# A nanobody against a (2Fe-2S) ferredoxin domain protein, one variant at a time

The target was a (2Fe-2S) ferredoxin domain-containing protein from Archangiaceae: MSDARPVRPPWKSGFVLVCKKCSGNKNLDLRKWLERRLEAEGHDDEVKVLKVSCMDICPKGRVMAVVPPGPEGSPGGCYAVDPLHEREDFYRRVLKLLPEDHPKTH

The starting binder was a nanobody (VHH), numbered here sequentially rather than by an antibody scheme: QVKLEESGGGLVQAGGSLRLSCAASGSIDSIELIGWFRQAPGKEREFVADIIWSDGSTYYADSVKGRFTIYRDNYKNTVYLQMNSLKPEDTAVYYCNALDSETEGTYWGQGTQVTVSS

Predicted starting complex, target first:
């Protein structure tokens, strides 16, 4: 008899799911943009951006994304993100996956 | 392949101004966005500003709003960062970065040093 074997995830703090098929990605590739921003600011080992296929919900000009609940009760959610106008506010929401006890500046 | 070359860095007194340039060359037709990041000694690299290639819209980090302006030349593949009212806290190596629709990665320049003396 065998059970599922636990493995260590490739992220320390969380993940974000981003739909690869939503038409909003033609305006700006949200997954690539998020990965770039996380890496550039030193968070790429804390939070991973994972591609998923869209399941029939692709609001025009937007990209579906899922953020799991964060630490200390930060709620997650399912979001339709406008990559051109809402990417920075969405990034601030993704940063809530990071631990708040560790200051971002030294 | 896209190559980015930064220029325009230097030493300036607090309150002064500099203009950085980021010249893009190579396979530039699929650039979606060009932006600036900076990294001060002992700190993580941080976002400064970016500009969307298709519509020219811009976004700024809160720490530079009202002091820095990002823009592009319509006839050149060059993005500029005009930096006014410089503070010692702006001292960093400034990096240009391009997001490209046809490749998985992004493109980084080699960086240009900006030093603001008090």
């Amino acid at each position: 008899m065998s059970d599922a074997r636990p493995v260590r995830p490739p992220w320390k703090s969380g993940f974000v799911l981003v739909c690869k098929k939503c038409s909003g990605n033609k305006n700006l590739d949200l997954r690539k943009w998020l990965e770039r921003r996380l890496e550039a600011e030193g968070h790429d080992d804390e939070v991973k951006v994972l591609k998923v296929s869209c399941m029939d919900i692709c609001p025009k000009g937007r990209v579906m994304a899922v953020v799991p609940p964060g630490p200390e009760g930060s709620p997650g959610g399912c979001y339709a993100v406008d990559p051109l106008h809402e990417r920075e506010d969405f990034y601030r929401r993704v940063l809530k996956l990071l631990p708040e006890d560790h200051p971002k500046t030294h | 392949q896209v190559k980015l070359e930064e220029s325009g860095g230097g030493l300036v007194q607090a309150g002064g101004s500099l203009r950085l340039s980021c010249a893009a060359s190579g396979s530039i037709d699929s650039i979606e966005l060009i932006g600036w990041f900076r990294q001060a000694p002992g700190k993580e690299r941080e976002f400064v500003a970016d500009i969307i290639w298709s519509d020219g819209s811009t976004y700024y980090a809160d720490s530079v709003k009202g002091r820095f302006t990002i823009y592009r030349d319509n006839y050149k593949n060059t993005v500029y960062l005009q930096m006014n009212s410089l503070k010692p806290e702006d001292t960093a190596v400034y990096y240009c970065n391009a997001l490209d629709s046809e490749t998985e990665g992004t493109y980084w320049g080699q960086g240009t040093q900006v030093t603001v003396s008090s």

The site centred on a helical stretch of the target carrying Arg31, Lys32, Trp33, Arg36, Arg37, Ala40 and Glu41. Beside it lay Leu28 and Leu84 in loops, and Arg87 and Glu88 in another helix. The nanobody met this largely basic surface with its CDR loops and framework.

All structures were computed, and each effect came from comparing predicted interfaces, with nothing measured. "The baseline" means the best design at that point.

## The CDR2 flank and CDR3

After Tyr59→Phe/Asn97→Glu, the binder showed a large predicted loss in affinity relative to the starting design. In CDR2, Tyr59 had rested against target Glu88, while Asn97 in CDR3 had packed against target Arg36 and hydrogen-bonded to it. The variant could not be placed reliably on the target. Glutamate suits arginine in charge but may have been too long here, though the lost tyrosine hydroxyl could also have mattered.

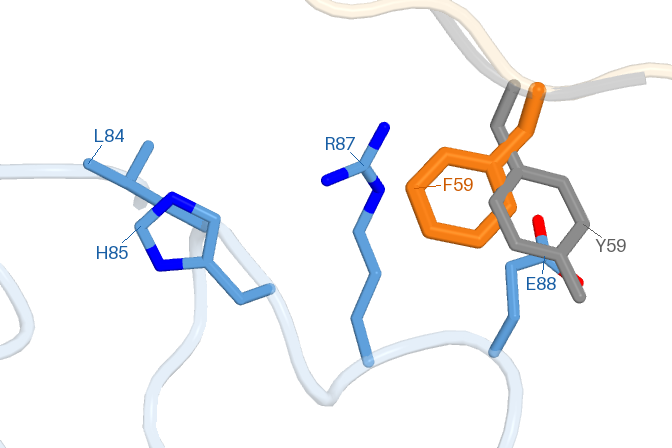
Tyr59→Phe near target Arg87 and Glu88, with the old side chain gray, the new one orange and target residues blue. The close-ups each come from a single predicted structure, whose polar contacts are dashed; the text follows the consensus of the predictions, so the two can differ.

Tyr59→Gly/Glu102→Ile was worth a look, because it improved predicted binding, and it became the baseline. Gly59 gave up the packing on target Glu88 and only grazed Arg87, while CDR3 position 102 stayed at the fringe of target Lys32. Elsewhere, binder Phe47 gained packing on Glu88, and binder Leu33 and Asp50 gained packing and a hydrogen bond, respectively, with target Trp33. Binder Leu99 lost its contact with target Leu28. Removing the ring may have let the nanobody settle differently, but neither change was tested alone.

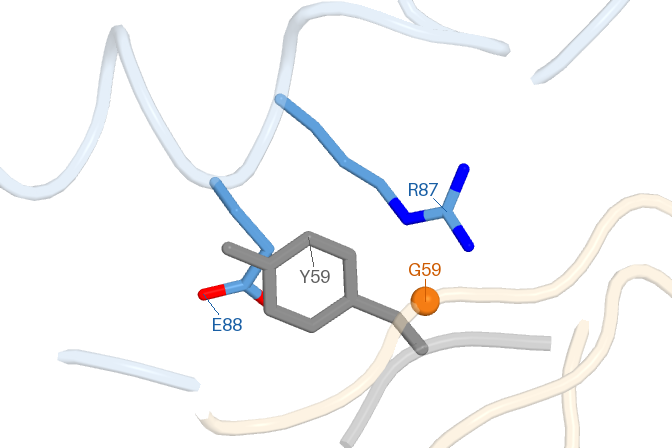
Tyr59→Gly beside target Arg87 and Glu88.

## The loops around target Leu28, Lys32 and Arg36

Per the model, binding after Leu33→Tyr/Ser57→Gly/Ser101→Met moved sharply downward from the baseline, and no dependable pose emerged. Binder Leu33 in CDR1 had nestled against target Leu28 and Trp33, where tyrosine may have been too bulky. Ser57 in CDR2 had only brushed target Leu84 and Arg87. Ser101 in CDR3 had bonded to target Lys32 through a backbone hydrogen bond, which a new side chain would disturb only indirectly.

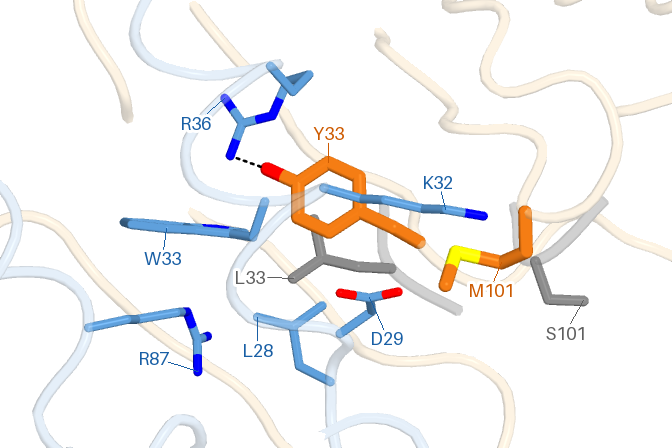
Leu33→Tyr and Ser101→Met with target Leu28, Lys32 and Trp33.

The binder with Ile102→Glu/Glu104→Tyr/Thr106→Glu was expected to bind far less avidly than the baseline. Within CDR3, Ile102 had made little contact, Thr106 had leaned on target Arg36, and Glu104 had formed a salt bridge with target Arg31, despite lying near the like-charged target Glu35. Tyrosine could not supply that bridge, a plausible cost, although the variant's placement was too uncertain to check.

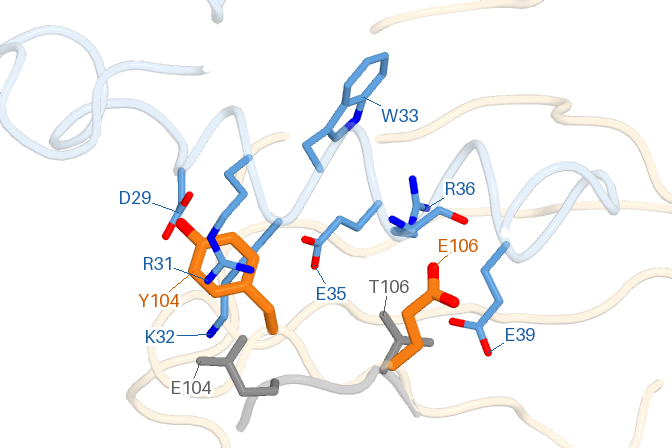
Glu104→Tyr and Thr106→Glu near target Arg31, Glu35 and Arg36, with the variant laid onto the baseline pose.

Introducing Ile52→Lys/Thr106→Gln greatly lowered predicted affinity and left the docking unresolved. Ile52 in CDR2 had sat against target Leu28, Leu84 and Arg87. Lysine would bring a positive charge to a hydrophobic patch bordered by arginine, an unpromising match. Glutamine also lengthened the side chain that had touched target Arg36.

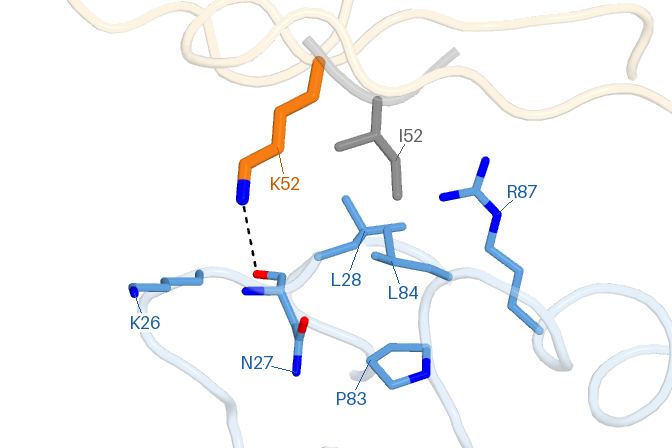
Ile52→Lys among target Leu28, Leu84 and Arg87.

A pair of CDR3 changes, Leu99→Phe/Asp100→Arg, severely weakened modelled binding, with no trustworthy complex. Leu99 had fitted among target Lys32, Trp33 and Arg36, and Asp100 had made a backbone hydrogen bond with Lys32. A rigid ring may not have fitted leucine's space, and the charge reversal put arginine beside basic target residues.

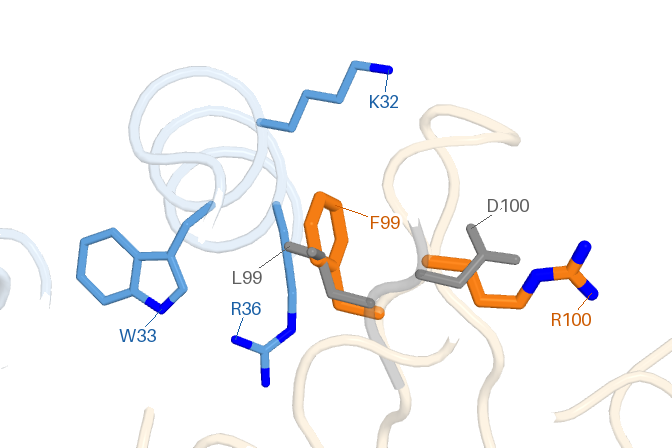
Leu99→Phe and Asp100→Arg by target Lys32, Trp33 and Arg36.

## CDR2 and its neighbours across the central patch

After Asp50→Phe/Thr58→Ser, predicted affinity fell far below the baseline and the binding mode was unclear. Asp50 in CDR2 had formed salt bridges with target Arg36 and Arg87 and a hydrogen bond with target Trp33, though it lay near the acidic Glu88. Phenylalanine could replace none of those bonds. That seemed the likelier cause, since Thr58 had scarcely reached target Arg87.

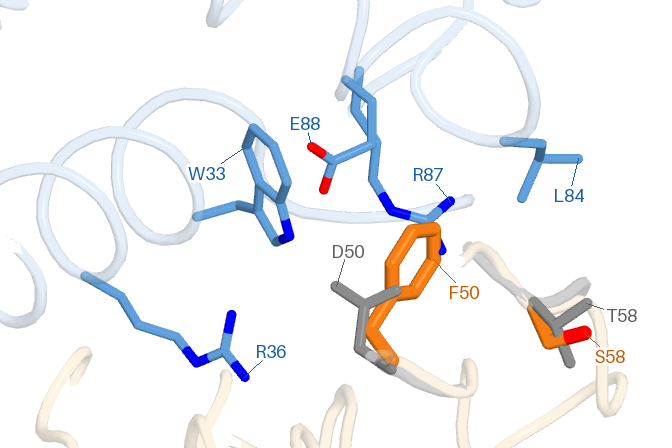
Asp50→Phe and Thr58→Ser near target Trp33, Arg36 and Arg87, with the variant laid onto the baseline pose.

Ile52→Ser/Ser101→Val also merited a look, as it badly impaired predicted binding. No convincing pose formed. A small, polar serine probably left uncovered the target Leu28 and Leu84 surface that Ile52 had filled. A branched valine might also have strained the CDR3 backbone where it met target Lys32.

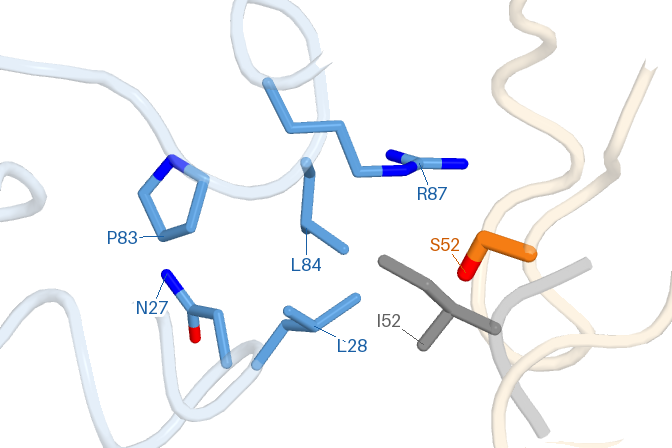
Ile52→Ser facing target Leu28, Leu84 and Arg87.

According to the model, Gly35→Arg/Ser57→Ala/Glu104→Gln sent binding steeply downward, without a settled orientation. Binder Gly35 in CDR1 had lain just within reach of target Arg36, so arginine there risked both crowding and repulsion. Glutamine kept Glu104's shape but dropped the charge that had paired with target Arg31. Alanine removed a hydroxyl from the lightly engaged Ser57.

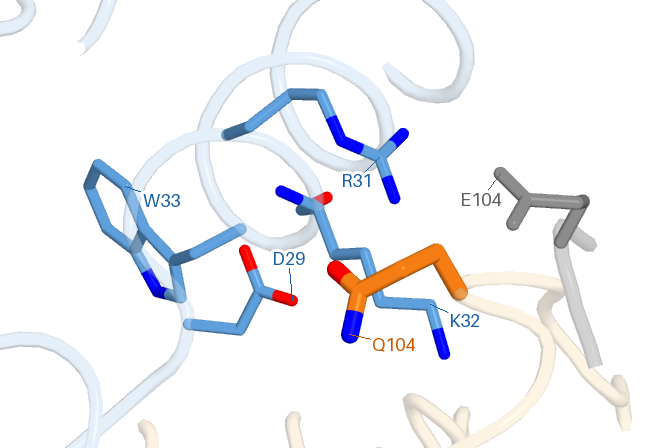
Glu104→Gln near target Arg31 and Lys32, with the variant laid onto the baseline pose.

With Ile52→Leu/Asn97→Lys/Ile102→Phe, the binder was expected to hold the target far less tightly than the baseline. Lysine replaced a hydrogen-bonding partner of target Arg36 with a like charge, the most obvious suspect. Leucine kept position 52 hydrophobic but altered its branching, and position 102 had been peripheral. With no credible pose, their shares could not be separated.

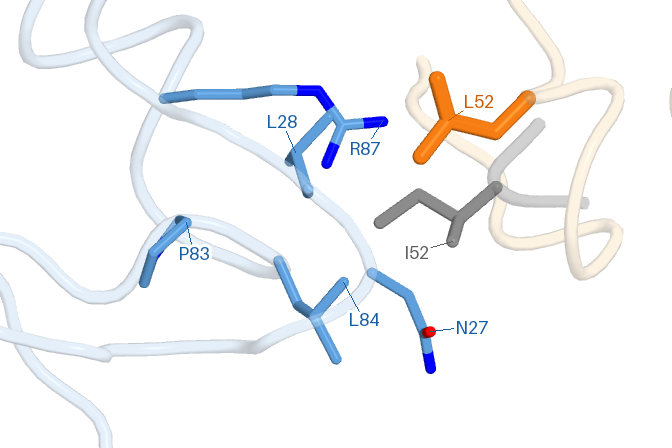
Ile52→Leu against target Leu28, Leu84 and Arg87.

Introducing Leu99→Val/Ile102→Gln cut predicted affinity heavily, and the complex was poorly defined. Valine may have been too short to reach target Lys32, Trp33 and Arg36 as leucine had, whereas Ile102 had had little contact to lose. Together with the phenylalanine variant, this suggested a close fit at binder position 99.

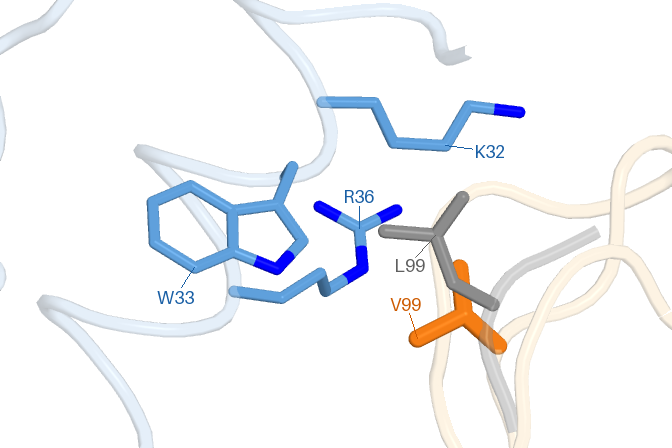
Leu99→Val among target Lys32, Trp33 and Arg36.

## The binder residues around target Arg36 and Arg87

Two changes in CDR3, Asn97→Lys/Thr103→Tyr, greatly weakened predicted binding and gave no reliable docking. Lysine again stood where asparagine had bonded to target Arg36, consistent with charge repulsion. However, Thr103 had made a backbone hydrogen bond with target Lys32, and a bulky tyrosine could have reshaped that turn.

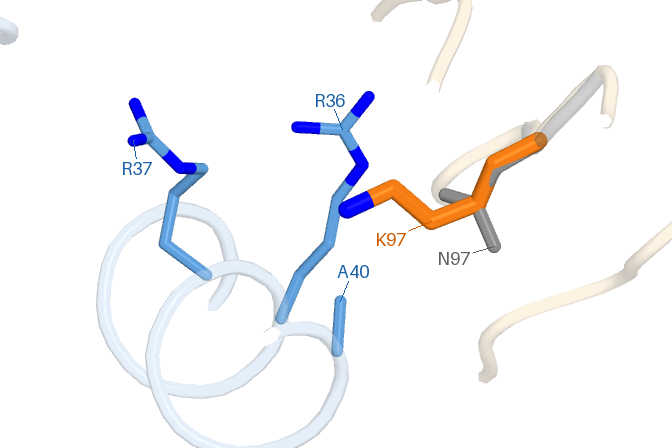
Asn97→Lys near target Arg36, Arg37 and Ala40, with the variant laid onto the baseline pose.

After Ile52→Trp/Asp100→Trp, the binder showed a large computed drop in affinity and could not be positioned with any certainty. Tryptophan may have overfilled Ile52's place between target Leu28, Leu84 and Arg87. The other change removed an acid from the backbone segment holding target Lys32.

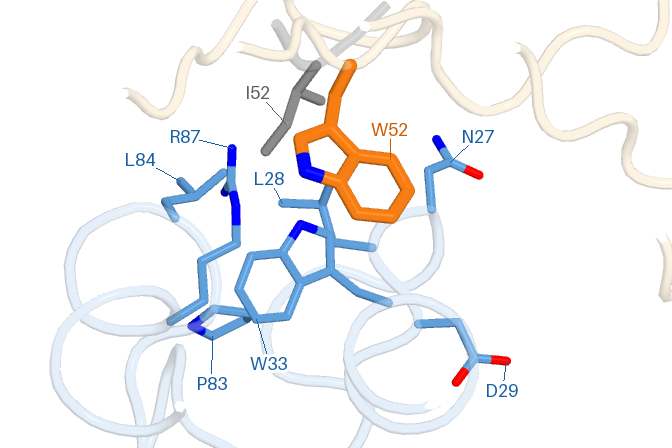
Ile52→Trp near target Leu28, Trp33, Leu84 and Arg87.

Gly35→Glu/Asp50→Glu deserved a look, because it strongly impaired modelled binding, leaving no clear pose. Both side chains were acidic and near target Arg36, so charge alone did not seem to be enough. The extra methylene at position 50 may have spoiled the bonds to target Trp33, Arg36 and Arg87, or position 35 may have lacked room for a long side chain.

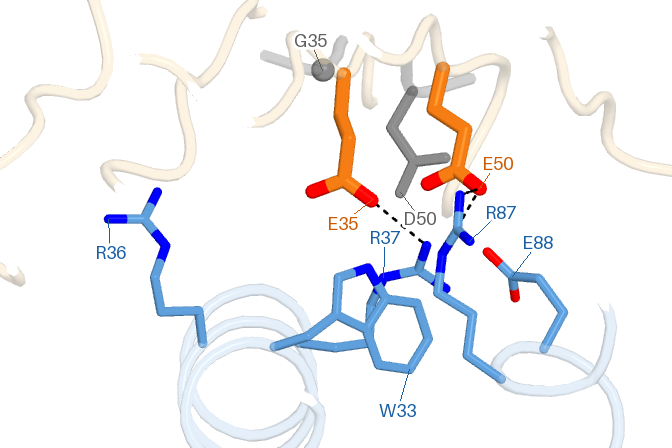
Asp50→Glu and Gly35→Glu around target Trp33, Arg36 and Arg87.

Per the model, binding after Thr58→Ile/Asn97→Asp/Ile102→Tyr moved upward, and this variant became the baseline. Asp97 kept the packing on target Arg36 and turned the hydrogen bond into a salt bridge, adding charge with almost no change in size. Ile58 and Tyr102 still only skimmed target Arg87 and Lys32, respectively, and binder Leu33 lost its packing on target Trp33. The new bridge was the most visible explanation, though it was not isolated.

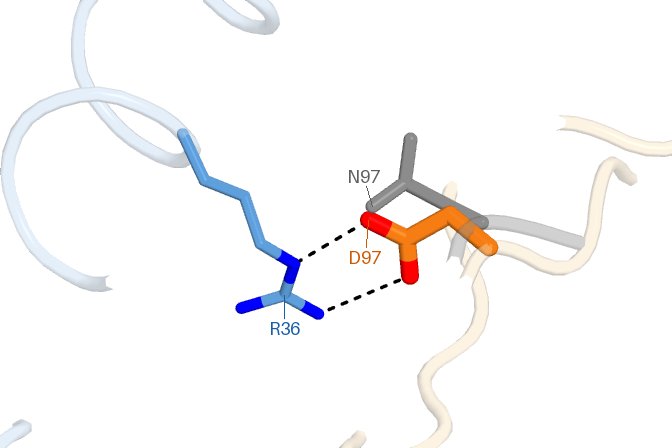
Asn97→Asp next to target Arg36.

## The CDR2 flank and the end of CDR3

The binder with Gly59→Tyr/Glu104→Asp was predicted to bind far less avidly than the baseline. Tyr59 regained its packing on target Glu88, and Asp104 formed salt bridges with target Arg31 and Lys32, so locally both looked useful. Yet binder Asp50 lost its hydrogen bond to target Trp33, and binder Ser57 lost its packing on target Leu84 and its backbone hydrogen bond to Arg87. The restored ring may have displaced CDR2, although the shorter acid could also have shifted the binder.

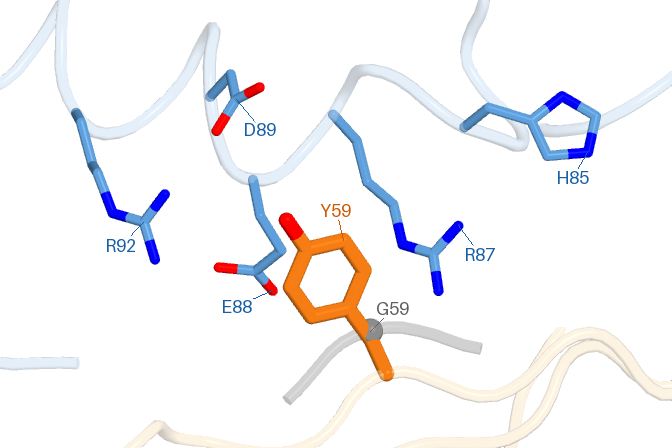
Gly59→Tyr beside target Arg87, Glu88 and Arg92.

Introducing Asp97→Asn/Gly105→Glu lowered predicted affinity drastically, and the pose became uncertain. Asparagine gave up the salt bridge to target Arg36, but earlier baselines had docked with Asn97, so that hardly explained everything. Gly105 had made no consistent target contact, and its flexibility may have helped shape CDR3.

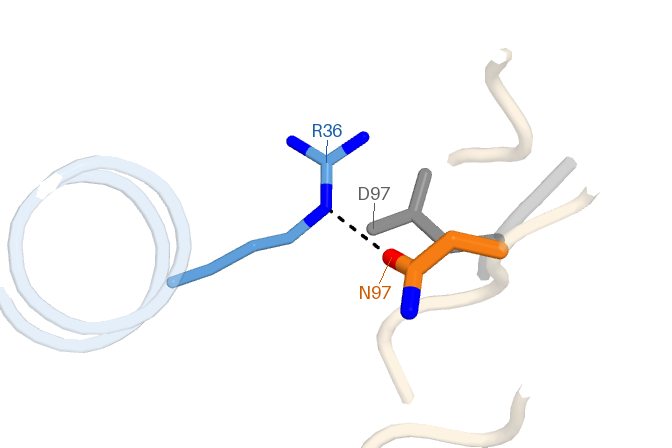
Asp97→Asn next to target Arg36.

## What the target wants from a binder

The best design overall carried Thr58→Ile/Tyr59→Gly/Asn97→Asp/Glu102→Tyr relative to the start. Its predicted binding was far better, with an interface of moderate confidence.

Its sequence was: QVKLEESGGGLVQAGGSLRLSCAASGSIDSIELIGWFRQAPGKEREFVADIIWSDGSIGYADSVKGRFTIYRDNYKNTVYLQMNSLKPEDTAVYYCDALDSYTEGTYWGQGTQVTVSS

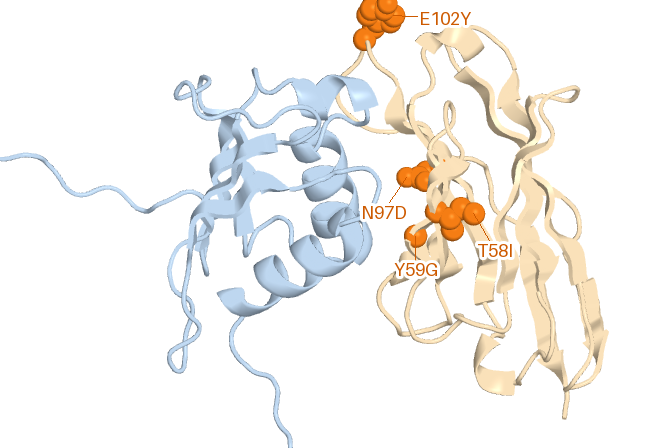
The whole final complex, with the target pale blue, the binder pale orange and side chains that differ from the start as orange spheres.

The predictions favored short acids at the centre of the binder's interface: Asp50 between target Trp33, Arg36 and Arg87, and Asp97 against Arg36. Further out, binder Glu104 paired with target Arg31 and Asp62 with Arg92. Medium-sized aliphatic side chains suited the hydrophobic spots, with binder Leu33 on target Leu28, Ile52 on Leu28 and Leu84, and Leu99 on Trp33 and its neighbours.

Framework Phe37, Phe47 and Trp108, never varied, covered the target helix around Arg37 and Ala40. The CDR3 backbone at 100, 101 and 103 held target Lys32. Glycine was favored at binder positions 35, 59 and 105, while the peripheral 58 and 102 accepted larger side chains.

The predictions argued against positive charge near the target's basic residues, longer acids at 50 or 97, resizing 33, 52 or 99, and new contacts won at the expense of CDR2's fit. Because every variant combined changes, these single-position preferences remained inferences.